# Side-chain swaps in a minibinder for a Chryseobacterium ferritin-like protein

The target is a ferritin-like domain-containing protein from Chryseobacterium.

Target sequence: MENTKTVATLNDLLNITNDRIKGFTKVEDKVWDSYPALKLDYNQMVRESKVMRADLIDLINERGGEVDDTSTIAGALHRGWIDVKNSFSGDHAESTIQNVIFGEKAAINSYQEALQNGNLCPQSTIVVANQHMQLQASYQKFENFEKLLN

Starting minibinder: SKLEKELIRKLFKKFLKILEKEKEKYEEPLESATDSDLKEAYEPLIDILEDIIDFLEDNLDNGKFDEDDLDELEEKVDEVFEAERKVRKIKRDQ

Structure prediction before any mutation:
Amino acid sequence: MENTKTVATLNDLLNITNDRIKGFTKVEDKVWDSYPALKLDYNQMVRESKVMRADLIDLINERGGEVDDTSTIAGALHRGWIDVKNSFSGDHAESTIQNVIFGEKAAINSYQEALQNGNLCPQSTIVVANQHMQLQASYQKFENFEKLLN
Amino acid sequence: SKLEKELIRKLFKKFLKILEKEKEKYEEPLESATDSDLKEAYEPLIDILEDIIDFLEDNLDNGKFDEDDLDELEEKVDEVFEAERKVRKIKRDQ
């Protein structure tokens, strides 16, 4: 049934969203001493990611699916990689922002693929498309800010 | 310095634990898979996880780790990301 492919796709996006949220927990408050202008945008992105997670879970449940509330292997490795990079880097705050940008770009690509492959039912497509737009807006703010620092 | 090397070794051991645990998750599905497309996706994912495990173990044994090694490790992690996406795509298309 069409719902099986929709649920699988929604669980993939849920896994990626969980990676994003776990990555956010690794950003230390002292980063905002270096980049105070980004703090409000960052806090909004964190709040939005939690809403996105909740909406994906609701979609899965409404379609009779089983929620796979896990994260990805690549995400887990990347989060550990931040610790390694910080051991070598003198600019911890910039490296942290770059890792946030990397994670958001990966999520945007996953959402784009989910929207293009035709596996989402109409209601799920609307929700995922809105989340995709929110991701793009957040990504653009951080990418523009990083470019100005360089 | 000795402190930086000790911290890196601790992080690499943490990575090995994660990688081995995640590799085990895919070994049973590969063994029981009857779909050739899914099998074809799982094998590259397991292969790259093993490559990273071997890379980390070699660096832990030799005690050598420089910026070229960091770049190589980052490339391998990106390969995991791509391999995972292929597995997820095949599962979505079923």

Every structure and every change in binding described here is computed, not measured.

## L19K

What does L19K, in the binder's first helix, do to the starting design? Computed binding goes down. Leu19 rests against target Leu77, whereas the mutant has no reliable placement on the target. A charge probably suits this greasy neighbor badly.

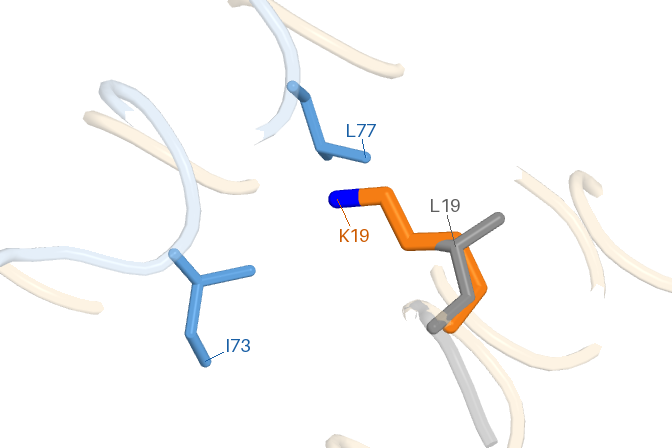
L19K overlaid on the earlier pose near target Ile73 and Leu77, with the old side chain gray, the new one orange and target residues blue. Here and below, any dashes link polar atoms that lie close in one sampled model; the description keeps to bonds found in a majority of the models.

## R92K

How does R92K, in the third helix, compare with the start? It is a poorer predicted binder. Arg92 touches target Ala8 and Thr9 and forms salt bridges with target Asp12 and Glu113. The mutant's pose is uncertain, so keeping the positive charge is apparently not enough.

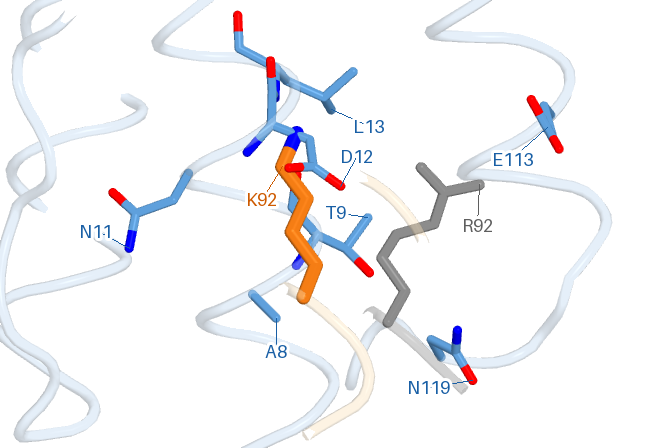
R92K overlaid on the earlier pose near target Ala8, Thr9, Asp12 and Glu113.

## F15E and L70I

What happens when F15E, in the first helix, joins L70I, in the third? The calculation disfavors the pair. Phe15 covers target Gly80 and Trp81, and Leu70 meets target Trp81 and Phe88. The mutant cannot be placed with confidence. Burying a carboxylate is a plausible cost, but the two swaps cannot be separated.

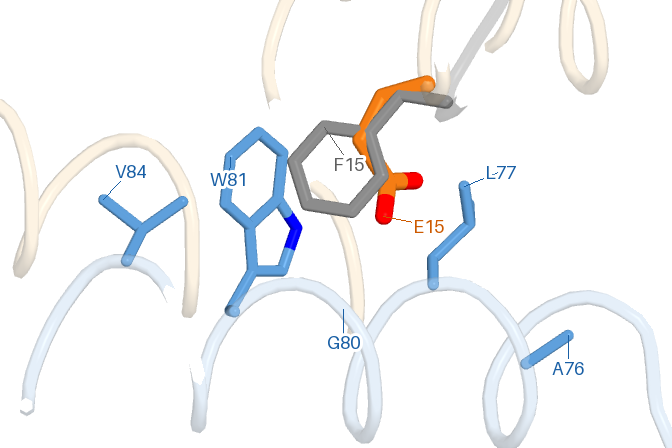
F15E beside target Leu77, Gly80, Trp81 and Val84.

## L19R

How does the starting design take L19R? Computed binding falls, and no dependable pose emerges. With both lysine and arginine disfavored, target Leu77 seems to want a nonpolar partner like the binder's Leu19.

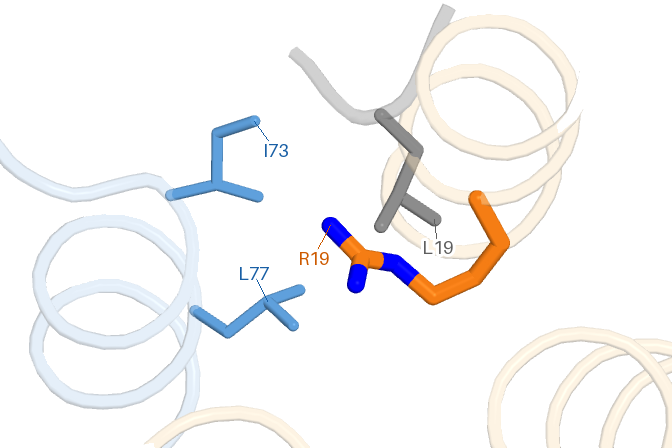
L19R near target Ile73 and Leu77.

## R92I

What does R92I do? This mutant is a better predicted binder and becomes the best design so far. Ile92 gives up both of arginine's salt bridges but lies against target Ala8, Thr9 and Asp12. Elsewhere, binder Lys14 pairs with target Asp83 and binder Phe81 reaches target His78 and Phe102, while binder Val77 and Val80 each lose a contact. Given the lysine result, fit may matter more than charge at position 92.

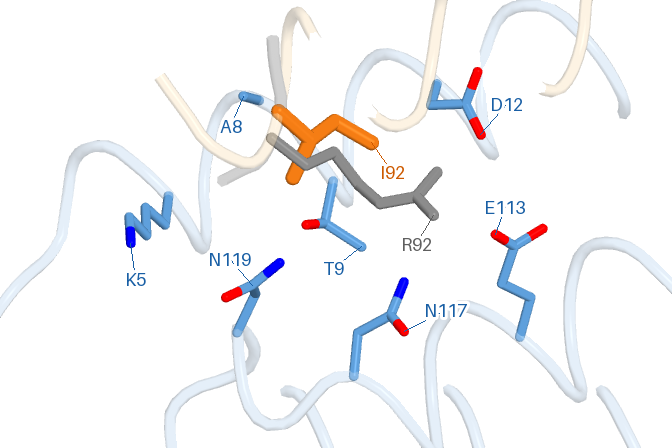
R92I near target Ala8, Thr9, Asp12 and Glu113.

## E84L

With Ile92 in place, what comes of E84L in the third helix? Computed binding drops sharply. Glu84 touches target Thr72 and Ile73 and hydrogen-bonds to the backbone of target Ile73 and Ala74. There, at the start of a helix, exposed amides suit a carboxylate. Leucine cannot accept these bonds, which likely explains why the mutant finds no trustworthy pose.

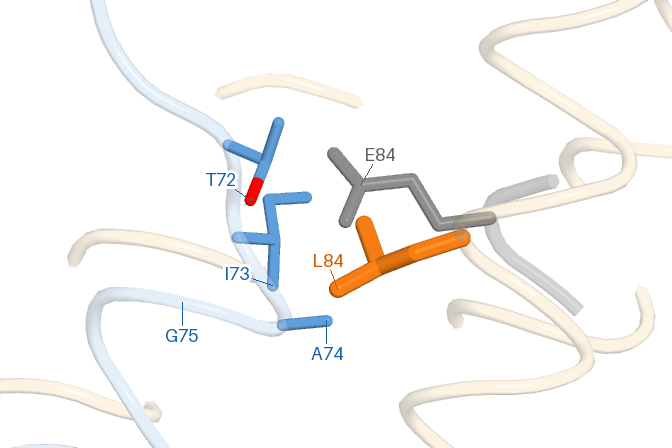
E84L overlaid on the earlier pose near target Thr72, Ile73 and Ala74.

## E74D and E84I

How do the third-helix swaps E74D and E84I fare together? They make a far poorer predicted binder, with an unresolved pose. Glu74 touches target Trp81 and pairs with target Lys85, contacts that a shorter aspartate might miss. Isoleucine cannot make Glu84's hydrogen bonds, and E84L suggests that this loss could suffice.

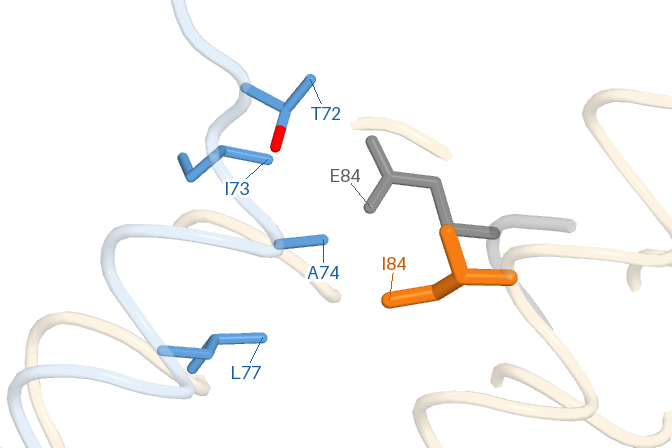
E84I beside target Thr72, Ile73, Ala74 and Leu77.

## L11N and E22N

What follows from L11N and E22N in the first helix? The calculation favors this mutant, and both swaps are kept. Asn11 retains leucine's contacts with target Asp83 and Val84, adding hydrogen bonds to the Asp83 backbone and to target Ser87. Asn22 stays against target Ile73 and trades target Ala76 for Leu77. New polar bonds or one less charge beside nonpolar residues could help, but neither swap is tested alone.

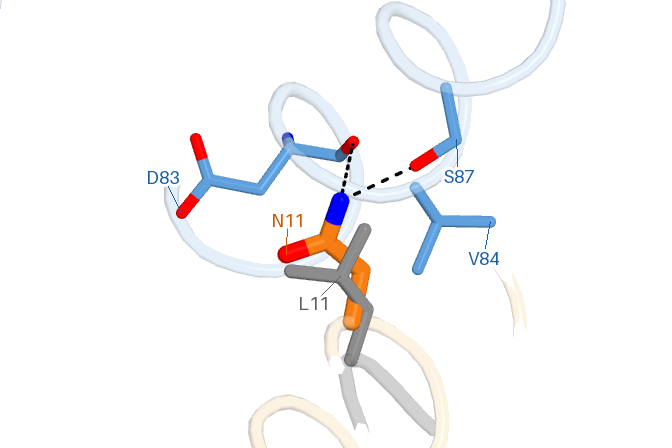
L11N beside target Asp83, Val84 and Ser87.

## E74R

What does reversing a charge with E74R do? Computed binding goes up, so Arg74 is carried forward. It stays against target Trp81 and replaces glutamate's salt bridge to target Lys85 with a hydrogen bond to target His78. Arginine's flat, positive tip may suit these aromatic surroundings. Binder Leu70 also gains a backbone hydrogen bond to target Trp81, while shifting from target Phe88 to Lys85.

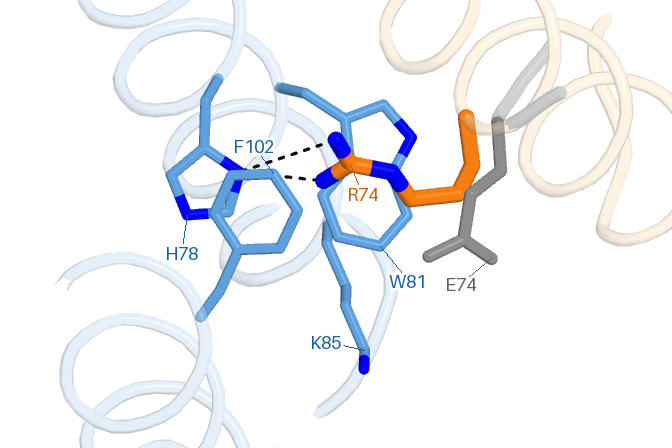
E74R among target His78, Trp81, Lys85 and Phe102.

## E67D and D93E

How do E67D and D93E, at opposite ends of the third helix, affect the best design so far? Computed binding is about the same, and neither is kept. Asp67 loses glutamate's contact with target Phe88. Glu93 forms a salt bridge with target Lys5 and a hydrogen bond with target Asn119, both of which Asp93 only grazes. The effects may cancel, or each may be small.

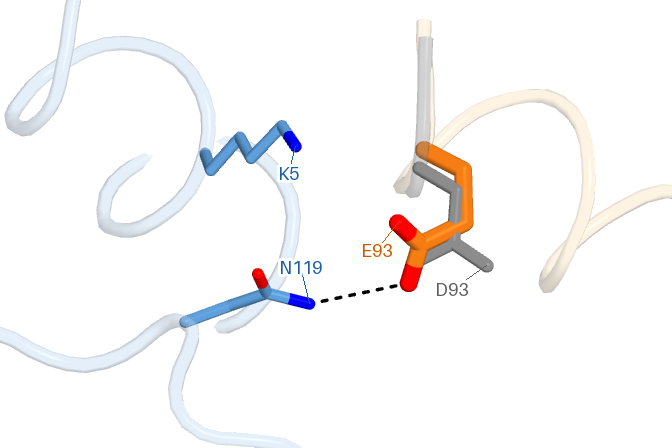
D93E near target Lys5 and Asn119.

## D78E

What about D78E, midway along the third helix? The mutant is a better predicted binder and takes over as the best design so far. Asp78 hardly reaches target Phe102, while the longer glutamate settles against it. Farther off, binder Glu4 gains hydrogen bonds to the backbone and side chain of target Ser89, and binder Arg74 loses its bond to target His78. The extra reach may thus be only part of the reason.

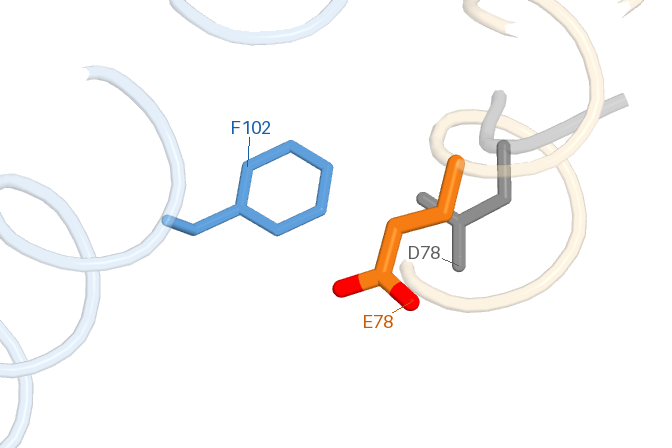
D78E beside target Phe102.

## E67W and E84V

What is the effect of E67W with E84V? The calculation strongly disfavors them. Glu67 now has a salt bridge with target Lys85, whereas Trp67 makes no lasting contact. Val84 touches only target Ala74, without the backbone hydrogen bonds, and binder Glu4 leaves target Ser89. Both swaps may contribute, but every nonpolar replacement of Glu84 has accompanied a large predicted loss.

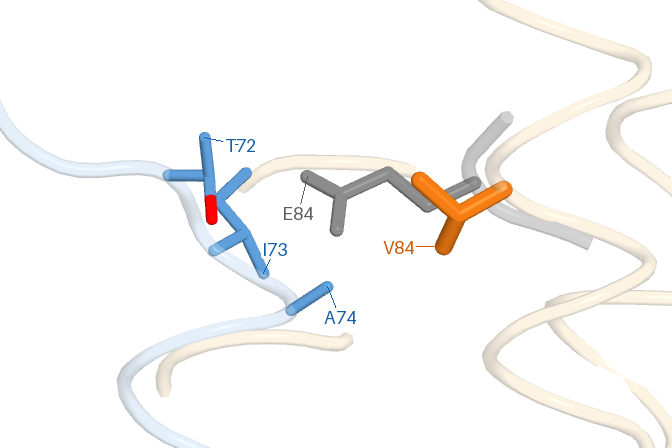
E84V beside target Thr72, Ile73 and Ala74.

## I8L

How does the first-helix swap I8L turn out? Computed binding goes down. Ile8 touches target Ser87 and Phe88, but Leu8 keeps only Ser87, and binder Glu4 again lets go of target Ser89. The side chains are isomers, so branching probably decides the fit against this loop.

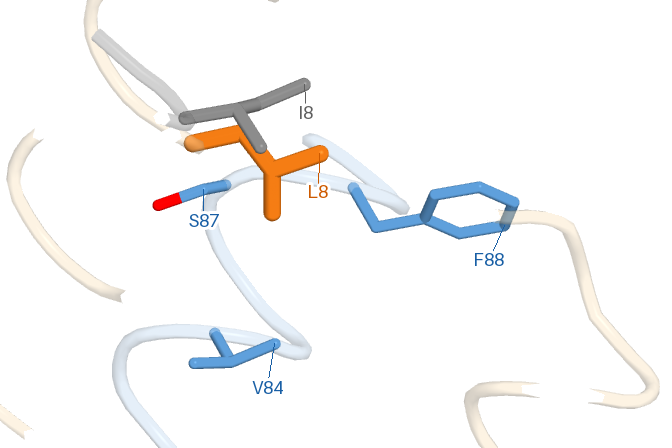
I8L near target Val84, Ser87 and Phe88.

## L7A

What does trimming its neighbor with L7A do? Computed binding is essentially unchanged, and Leu7 stays. Leucine leans on target Ser87 while alanine just brushes it, so this contact appears to contribute little.

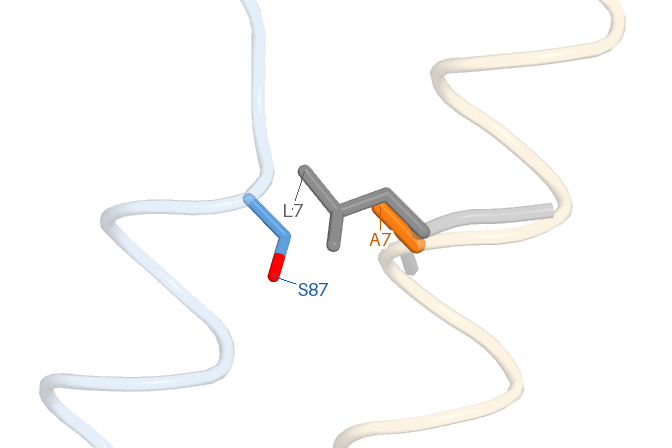
L7A beside target Ser87.

## L70G

What happens with L70G, early in the third helix? This is a much poorer predicted binder. Leu70 nestles among target Trp81, Lys85 and Phe88, and its backbone hydrogen-bonds to that tryptophan. Gly70 scarcely meets the tryptophan, and binder Glu4 loses target Ser89. Glycine probably leaves a cavity and may also loosen the helix.

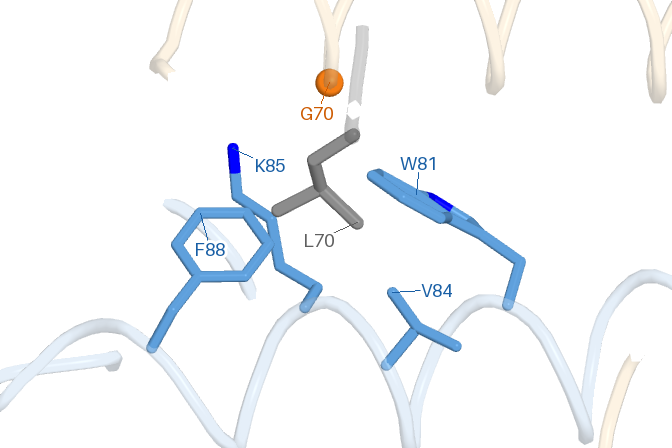
L70G among target Trp81, Val84, Lys85 and Phe88.

## F81V

How does F81V, in the third helix, compare with the best design so far? The calculation disfavors it. The binder's Phe81 spans target Ala74, Gly75, His78, Phe102 and Ala106, while valine reaches only Ala74 and Phe102. The smaller side chain seems to underfill this hollow.

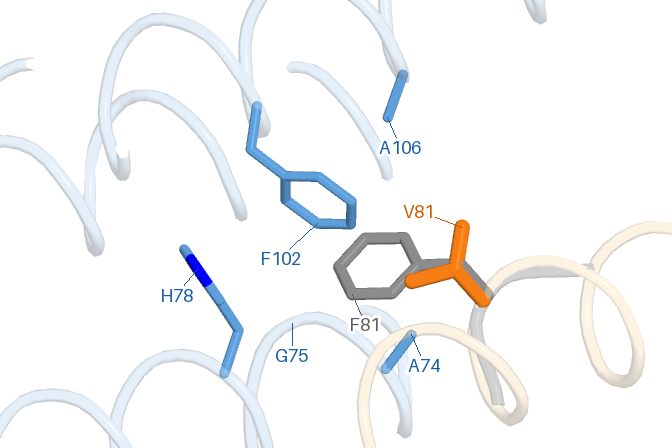
F81V among target Ala74, Gly75, His78, Phe102 and Ala106.

## V77L

And V77L, one turn earlier in that helix? Computed binding declines. The binder's Val77 touches target Leu77 and His78, and leucine adds target Trp81 and Phe102. However, binder Glu67 loses its salt bridge to target Lys85, and binder Glu4 loses part of its hold on target Ser89. The local contacts do not explain the decline, though extra bulk may shift the binder.

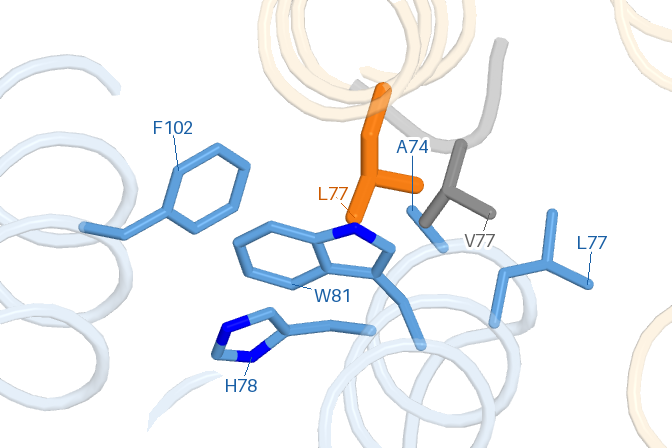
V77L among target Ala74, Leu77, His78, Trp81 and Phe102.

## What this target wants from a binder

The best design overall carries L11N, E22N, E74R, D78E and R92I. It is a far better predicted binder than the start, with a confidently modelled interface.

Final sequence: SKLEKELIRKNFKKFLKILEKNKEKYEEPLESATDSDLKEAYEPLIDILEDIIDFLEDNLDNGKFDEDDLDELREKVEEVFEAERKVRKIKIDQ

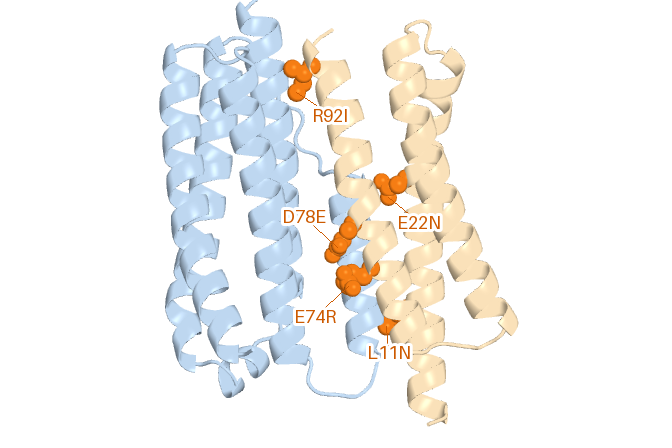
The final complex, with the target pale blue, the binder pale orange and the side chains that differ from the start as orange spheres.

The predictions favor a binder whose first and third helices cover the target's Ile73–Phe88 stretch with well-fitted nonpolar side chains. These include Ile8 against target Phe88, Leu19 against target Leu77, Leu70 against target Trp81, a compact Val77, and the large Phe81 between target Ala74 and Phe102. Binder Phe15 also belongs to this surface, though it is never swapped alone.

The clearest polar preference is binder Glu84, hydrogen-bonded to the backbone of target Ile73 and Ala74. The calculation also favors Arg74 beside target Trp81, Glu78 reaching target Phe102, Ile92 over target Ala8 and Asp12, and Asn11 and Asn22 as a pair. Binder position 7 tolerates alanine.

The predictions argue against a positive charge at binder position 19, lysine at 92, a nonpolar residue at 84, stripping or shrinking the side chains at 70 and 81, and leucine at 8 or 77.